# Designing a minibinder for the Smad7 MH2 domain

The target is the MH2 domain of rat Mothers against decapentaplegic homolog 7 (Smad7).

Target sequence: WCVVAYWEEKTRVGRLYCVQEPSLDIFYDLPQGNGFCLGQLNSDNKSQLVQKVRSKIGCGIQLTREVDGVWVYNRSSYPIFIKSATLDNPDSRTLLVHKVFPGFSIKAFDYEKAYSLQRPNDHEFMQQPWTGFTVQISFVKGWGQCYTRQFISSCPCWLEVIFNSR

Starting binder: GDAALRRQAYENAIKFIKYMREVAGDPDNPPATDLEIFTQNAAIYIERNKLDPALLDEVVAWVLSN

This is the structural model for those sequences.
Amino acid sequence: WCVVAYWEEKTRVGRLYCVQEPSLDIFYDLPQGNGFCLGQLNSDNKSQLVQKVRSKIGCGIQLTREVDGVWVYNRSSYPIFIKSATLDNPDSRTLLVHKVFPGFSIKAFDYEKAYSLQRPNDHEFMQQPWTGFTVQISFVKGWGQCYTRQFISSCPCWLEVIFNSR
Amino acid sequence: GDAALRRQAYENAIKFIKYMREVAGDPDNPPATDLEIFTQNAAIYIERNKLDPALLDEVVAWVLSN
């Protein structure tokens, strides 16, 4: 139902993780964790900042597919930052980066809202090759106008979650 | 049950306070509205877990007192 890519700044690290199970743990160090262990990946990035943020991923996050969408649970001890097409007012032309503090969750992908964004104008779109919606998640460091980093590719450790349509 | 979920809300608030103390004065983390964001996160938590809406005001008041 989705594919997860892990990035350190502009470098993709490890394999693309294809998610088949109803929930996935994405973590650096989680006892009895089952899923995408970032801590076991070989990082070519020698930056002290990247290595420091890598360790702060800790217990990481959990993705859960529910009937109405996909939820992200922040199990770590640091904020995570999320940009998604379904998190903002449908009238907004600008997607915001949303902050989720430790122990809290957010509906990172809403199936009905995503369907509404496509359906009214998109007969051709349903007939063409399509990559699906993408959600961007950064650990510990945010990006955008309120932050020193303007692009997610400047963030030390971040995820790209690519959803299948429907 | 509900008691465990309410306790977790306060544990999350403790983690928030520790984070705010850690980043105090850090130019790389300049969110002027973190209490408002925390409140929004907690409202989602309370709604998702079907807890008493009054818990939101209790947790926020606790955060402000600490």

All structures and outcomes here are model predictions, and none comes from an experiment.

## The helical face and its neighboring loop

What does P31Q/N41W/A42Y do to the starting binder, our first reference? It is expected to hurt badly. In the reference, Asn41 hydrogen-bonds to the backbone of target Lys99 and Phe101, Ala42 rests against target Phe104, and Pro31 makes no lasting contact. The variant cannot be placed reliably, perhaps because the new rings crowd this face of helix 2.

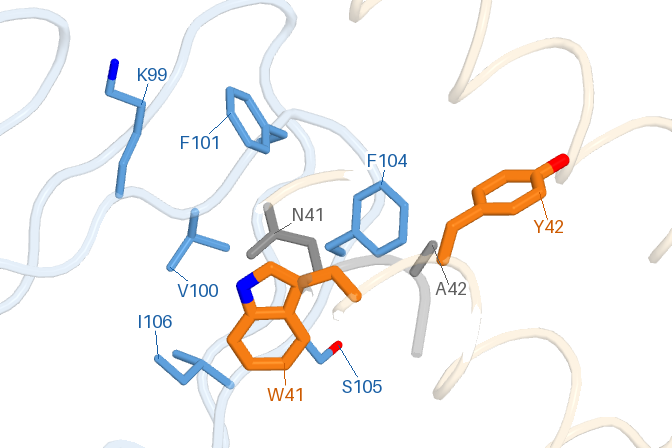
N41W/A42Y near target Lys99, Phe101 and Phe104, with old side chains gray, new ones orange and target residues blue. Throughout, dashed lines are the polar contacts of just the one model drawn; the discussion ignores those that don't recur across predictions.

How does N12Y/F38L/R48H fare? It should hurt severely. The reference's Asn12 hydrogen-bonds to the backbone of target Gly103, its Phe38 meets target Phe101 and Phe104, and its Arg48 forms a salt bridge with target Glu66. The variant has no dependable pose to show which mutation matters most.

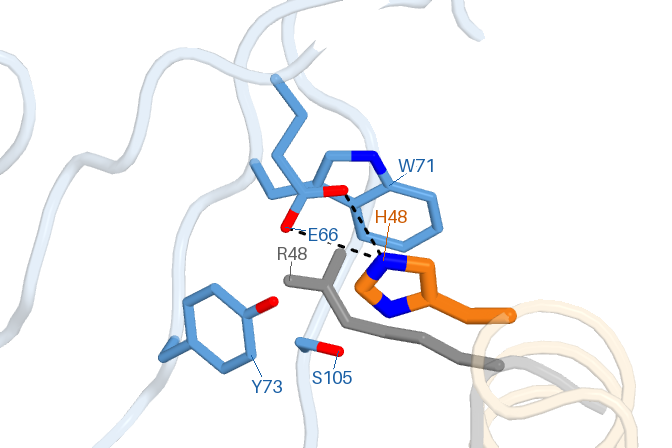
R48H beside target Glu66, Trp71, Tyr73 and Ser105.

What follows from D28S/I37M/N41V? Great harm is expected, and the pose is again uncertain. Serine lacks the charge that pairs binder Asp28 with target Lys141 and Arg149, while methionine replaces an isoleucine lying against target Lys99 and Phe101. Valine's side chain cannot make the hydrogen bonds of binder Asn41.

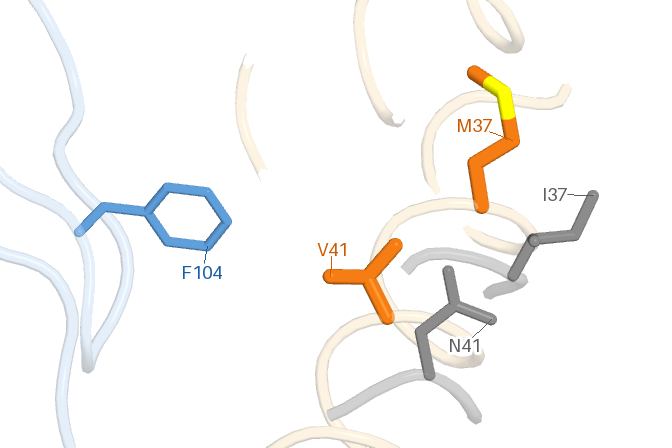
N41V/I37M near target Phe104, with the old binder overlaid on the new pose.

And P31Y/D34Q/A42Y? This too is expected to hurt greatly, leaving no trustworthy pose. Binder position 34 loses the charge behind its salt bridge to target Lys99. Tyrosine may be too large beside target Phe104, although A42Y is never tested alone.

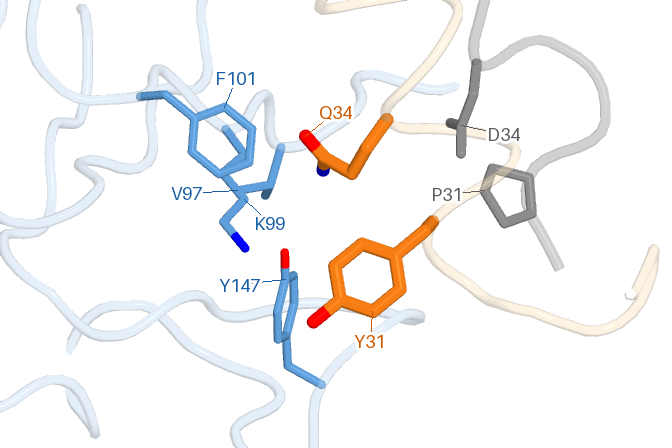
D34Q/P31Y near target Lys99, Phe101 and Tyr147, with the old binder overlaid on the new pose.

What is the effect of N12L/P30F/I44V? It is expected to hurt. Binder Leu12 still touches target Gly103 and Phe104 but gives up the backbone hydrogen bond. The binder's contact with target Tyr147 passes from position 30 to Pro31, and its Val44 stays against target Trp71. The missing hydrogen bond is one plausible cost.

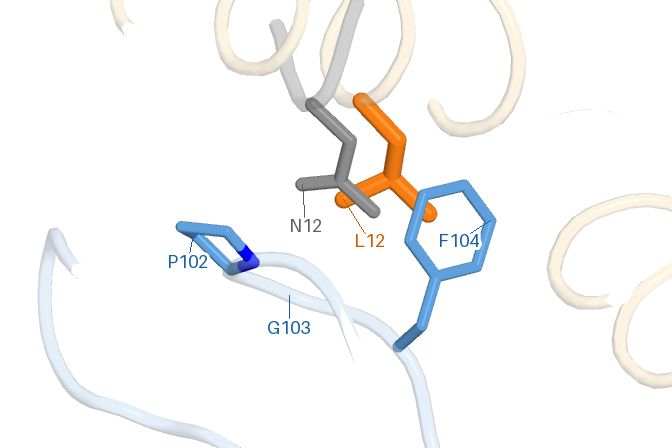
N12L beside target Pro102, Gly103 and Phe104.

How does R6E/A42L/N49H compare? It is expected to help and becomes the reference. Only binder position 42 steadily touches the target, and leucine may cover target Phe104 better than alanine without tyrosine's bulk. The binder's loop also changes partners: Asp28 trades target Lys141 for Tyr147 and the backbone of Thr148, while binder Asn29 gains a hydrogen bond to target Lys99. No single mutation can take the credit.

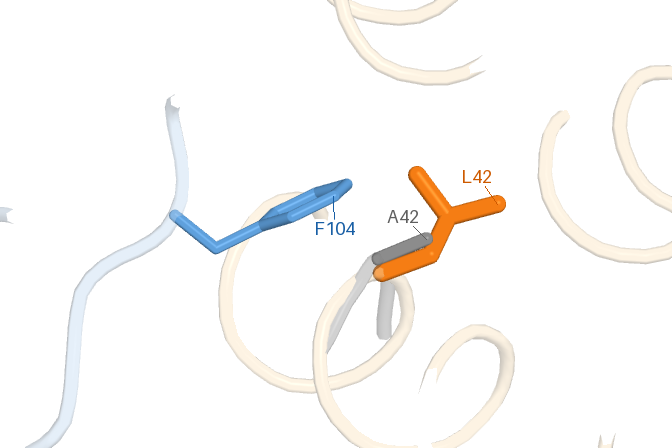
A42L beside target Phe104.

## The loop and the Trp71 edge

What happens with D2E/N29V/T33I? The prediction is that it hurts. Binder Val29 only grazes target Lys99, where asparagine made a hydrogen bond, and binder Asp28 lets go of target Tyr147 and Thr148. Binder positions 2 and 33 stay clear of the target, so the loop losses offer the likelier explanation.

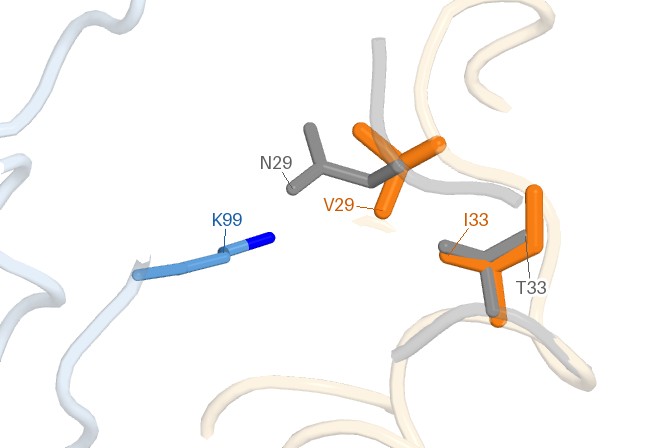
N29V/T33I near target Lys99.

Where does I44N/Y45W/R48I lead? It is expected to make little difference, so the reference stays. Binder Asn44 leaves target Trp71 and merely brushes Ser105, while binder Trp45 keeps an aromatic ring against target Phe104. Binder Ile48 retains target Trp71 but loses the polar links to Glu66 and Ser105. This edge seems tolerant, though a new salt bridge from binder Glu22 to target Lys56 may compensate.

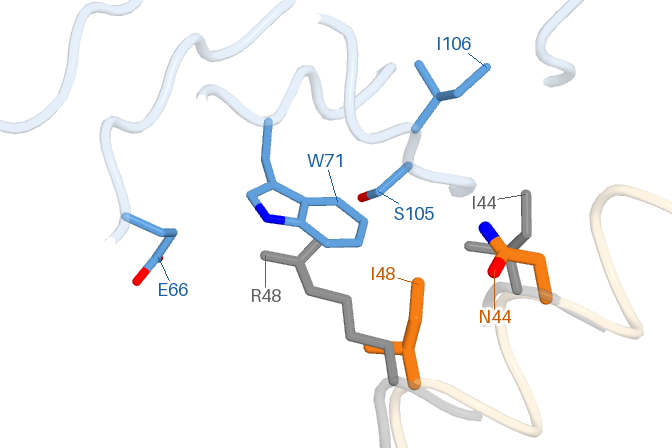
R48I/I44N among target Glu66, Trp71, Ser105 and Ile106.

What about K15L/P27K/P31V? It should hurt. Binder Leu15 keeps lysine's contact with target Pro102, binder Lys27 skims target Thr148, and binder Val31 has no steady partner. Despite new salt bridges elsewhere, the loop loses its hold on target Tyr147, Lys99 and the Thr148 backbone, which may outweigh them.

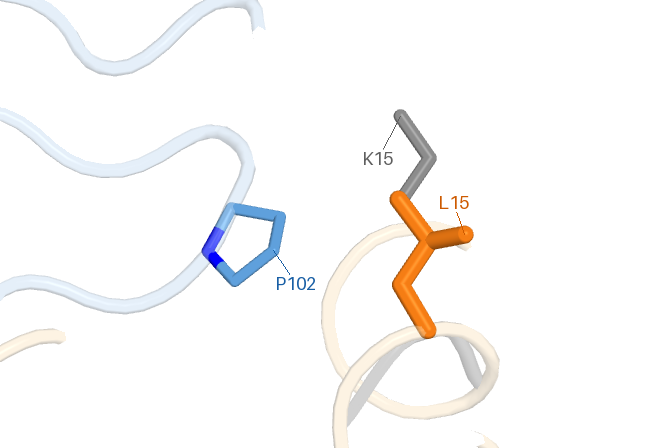
K15L beside target Pro102.

## The central strands and the binder's periphery

How does N29R/N41Y/I44Q turn out? It is expected to hurt heavily. Binder Tyr41 keeps a hydrogen bond to the backbone of target Lys99 but loses the one to Phe101, suggesting that asparagine's compact amide fits better. Binder Arg29 and Gln44 also lose hold of target Lys99 and Trp71, respectively.

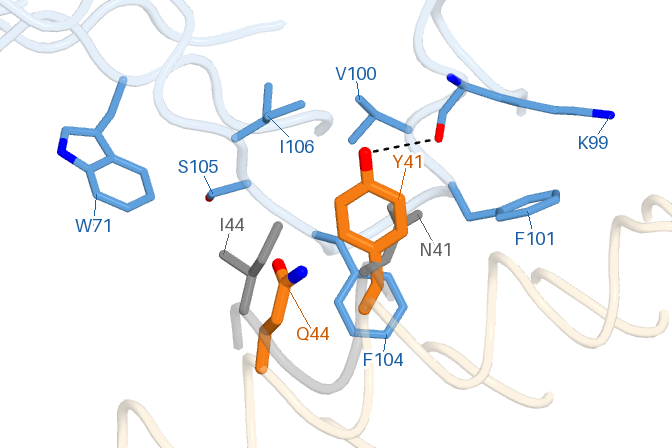
N41Y/I44Q near target Trp71, Lys99, Val100, Phe101 and Phe104.

What comes of A3E/E6R/A24K? Harm is expected. None of these binder positions steadily touches the target before or after, so any effect is presumably indirect. The loop gains salt bridges to target Lys141 and Arg149, yet binder Asp28 again leaves target Tyr147 and the Thr148 backbone.

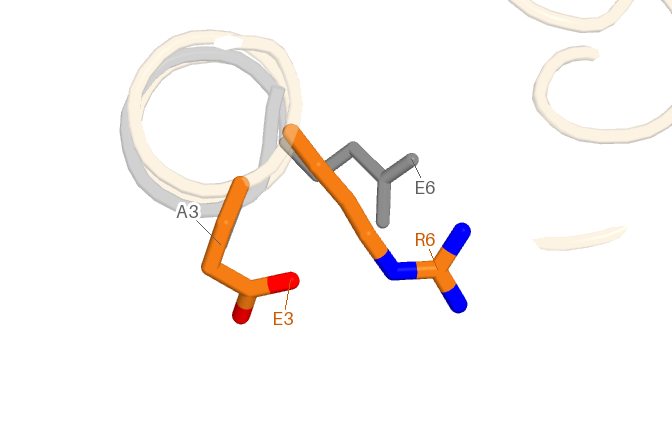
A3E/E6R, with no target residue close enough to draw.

How does the design respond to E22F/D28Q/I44V? The change is expected to hurt. Binder Gln28 still hydrogen-bonds to target Thr148 but no longer engages its backbone or Tyr147, so the shorter, charged aspartate may suit this spot better. Binder Phe22 loses glutamate's faint contact with target Lys56 and Tyr78, while binder Val44 keeps target Trp71.

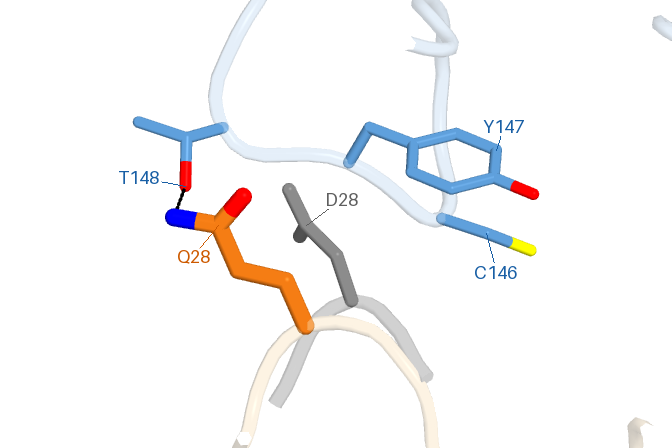
D28Q beside target Cys146, Tyr147 and Thr148.

What does K15L/A24G/W62F bring? It is predicted to hurt. Binder Leu15 again holds target Pro102, and the other mutated positions lie off the interface. However, binder Tyr19 loses target Tyr78, and binder Asp28 swaps target Tyr147 and the Thr148 backbone for Lys141. A subtle change in the binder's shape could be responsible.

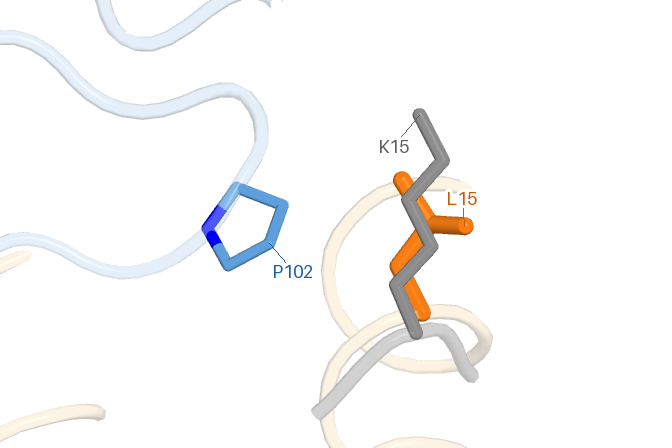
K15L next to target Pro102.

And what of N29Y/D34W/N41M? Expect it to hurt a great deal. Binder Trp34 still lies against target Lys99 and Phe101, and binder Met41 against target Val100 and Phe104. But their predecessors' salt bridge and backbone hydrogen bonds disappear, as does the bond from binder position 29 to target Lys99. Nonpolar contact seems a poor substitute here.

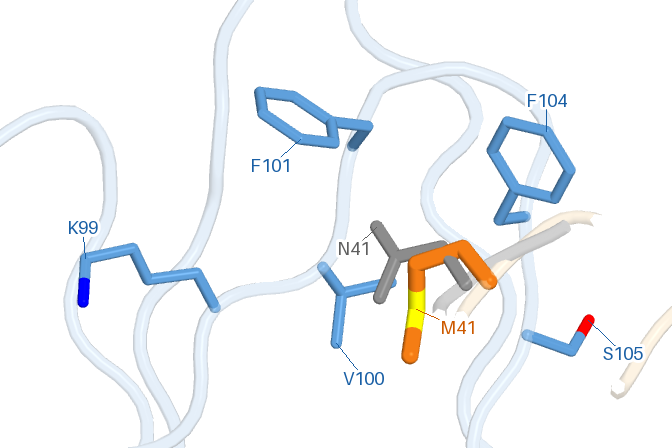
N41M among target Lys99, Val100, Phe101 and Phe104.

## The loop's flanks and the chain ends

What results from V23N/N29V/P30D? It is expected to help and is carried forward as the reference. None of the new side chains has a steady target partner, and hydrogen bonds to target Lys99 and Ser105 vanish, so the contacts do not explain the gain. Unlike the earlier variant containing N29V, this one preserves the contacts of binder Asp28.

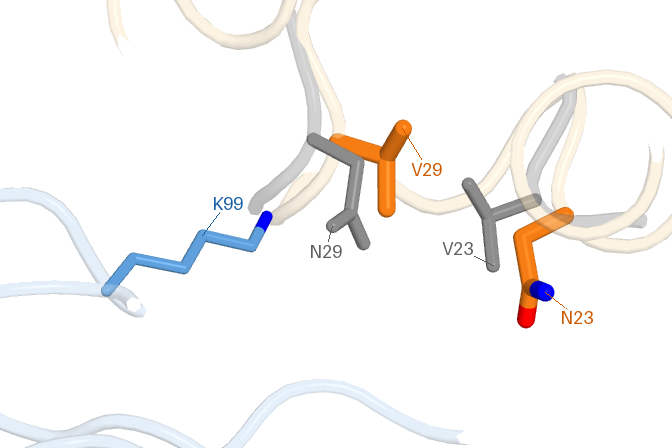
N29V/V23N with target Lys99.

How does G1S/I14R/T33I perform? Its expected effect is about neutral, and the reference is unchanged. These binder positions make no lasting target contact in either design.

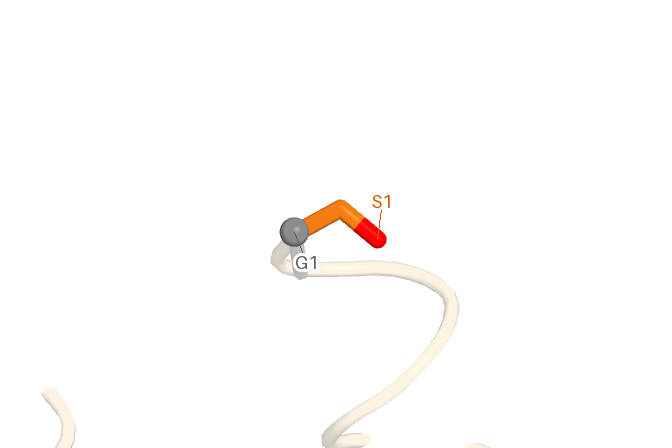
G1S, with no target residue near enough to show.

What does P31A/T33I/N66Q do? It should help slightly, and it becomes the reference. The mutated positions remain without steady target partners, but binder Asp26 gains a salt bridge to target Lys141, which may account for the small benefit.

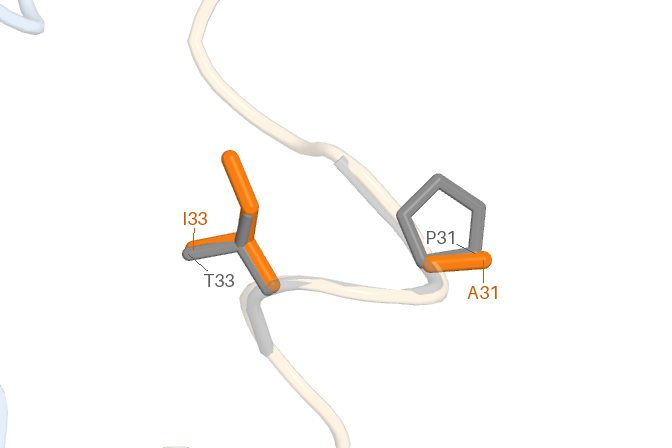
P31A/T33I, with no target residue within drawing range.

## The whole interface

The best design carries R6E/V23N/N29V/P30D/P31A/T33I/A42L/N49H/N66Q. It is predicted to be far better than the start, and its interface is modelled with confidence.

Final binder: GDAALERQAYENAIKFIKYMRENAGDPDVDAAIDLEIFTQNLAIYIERHKLDPALLDEVVAWVLSQ

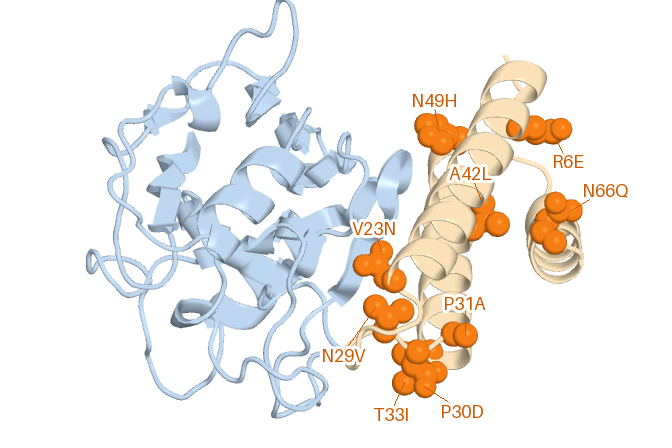
The final complex, with the target pale blue, the binder pale orange and side chains that differ from the start as orange spheres.

The predictions favor a nonpolar patch over target Phe101 and Phe104, built from binder Phe16, Tyr19, Ile37, Phe38, Leu42 and an aromatic residue at 45. They also favor short, well-placed polar side chains: binder Asn12 and Asn41 to bond with the target's strand backbone, and binder Asp34 to pair with target Lys99. Because mutations always come in groups, these preferences are inferences.

In the binder's loop, the favored arrangement has Asp28 against target Tyr147 and the Thr148 backbone. Once it appears, every variant that loses it is expected to hurt, even with added salt bridges. Binder positions 44 and 48, near target Trp71, seem to allow more freedom.

The predictions argue against combinations that put tyrosine at binder position 42, remove the acid at 28 or 34, or replace the asparagine at 12 or 41 with a nonpolar or aromatic side chain.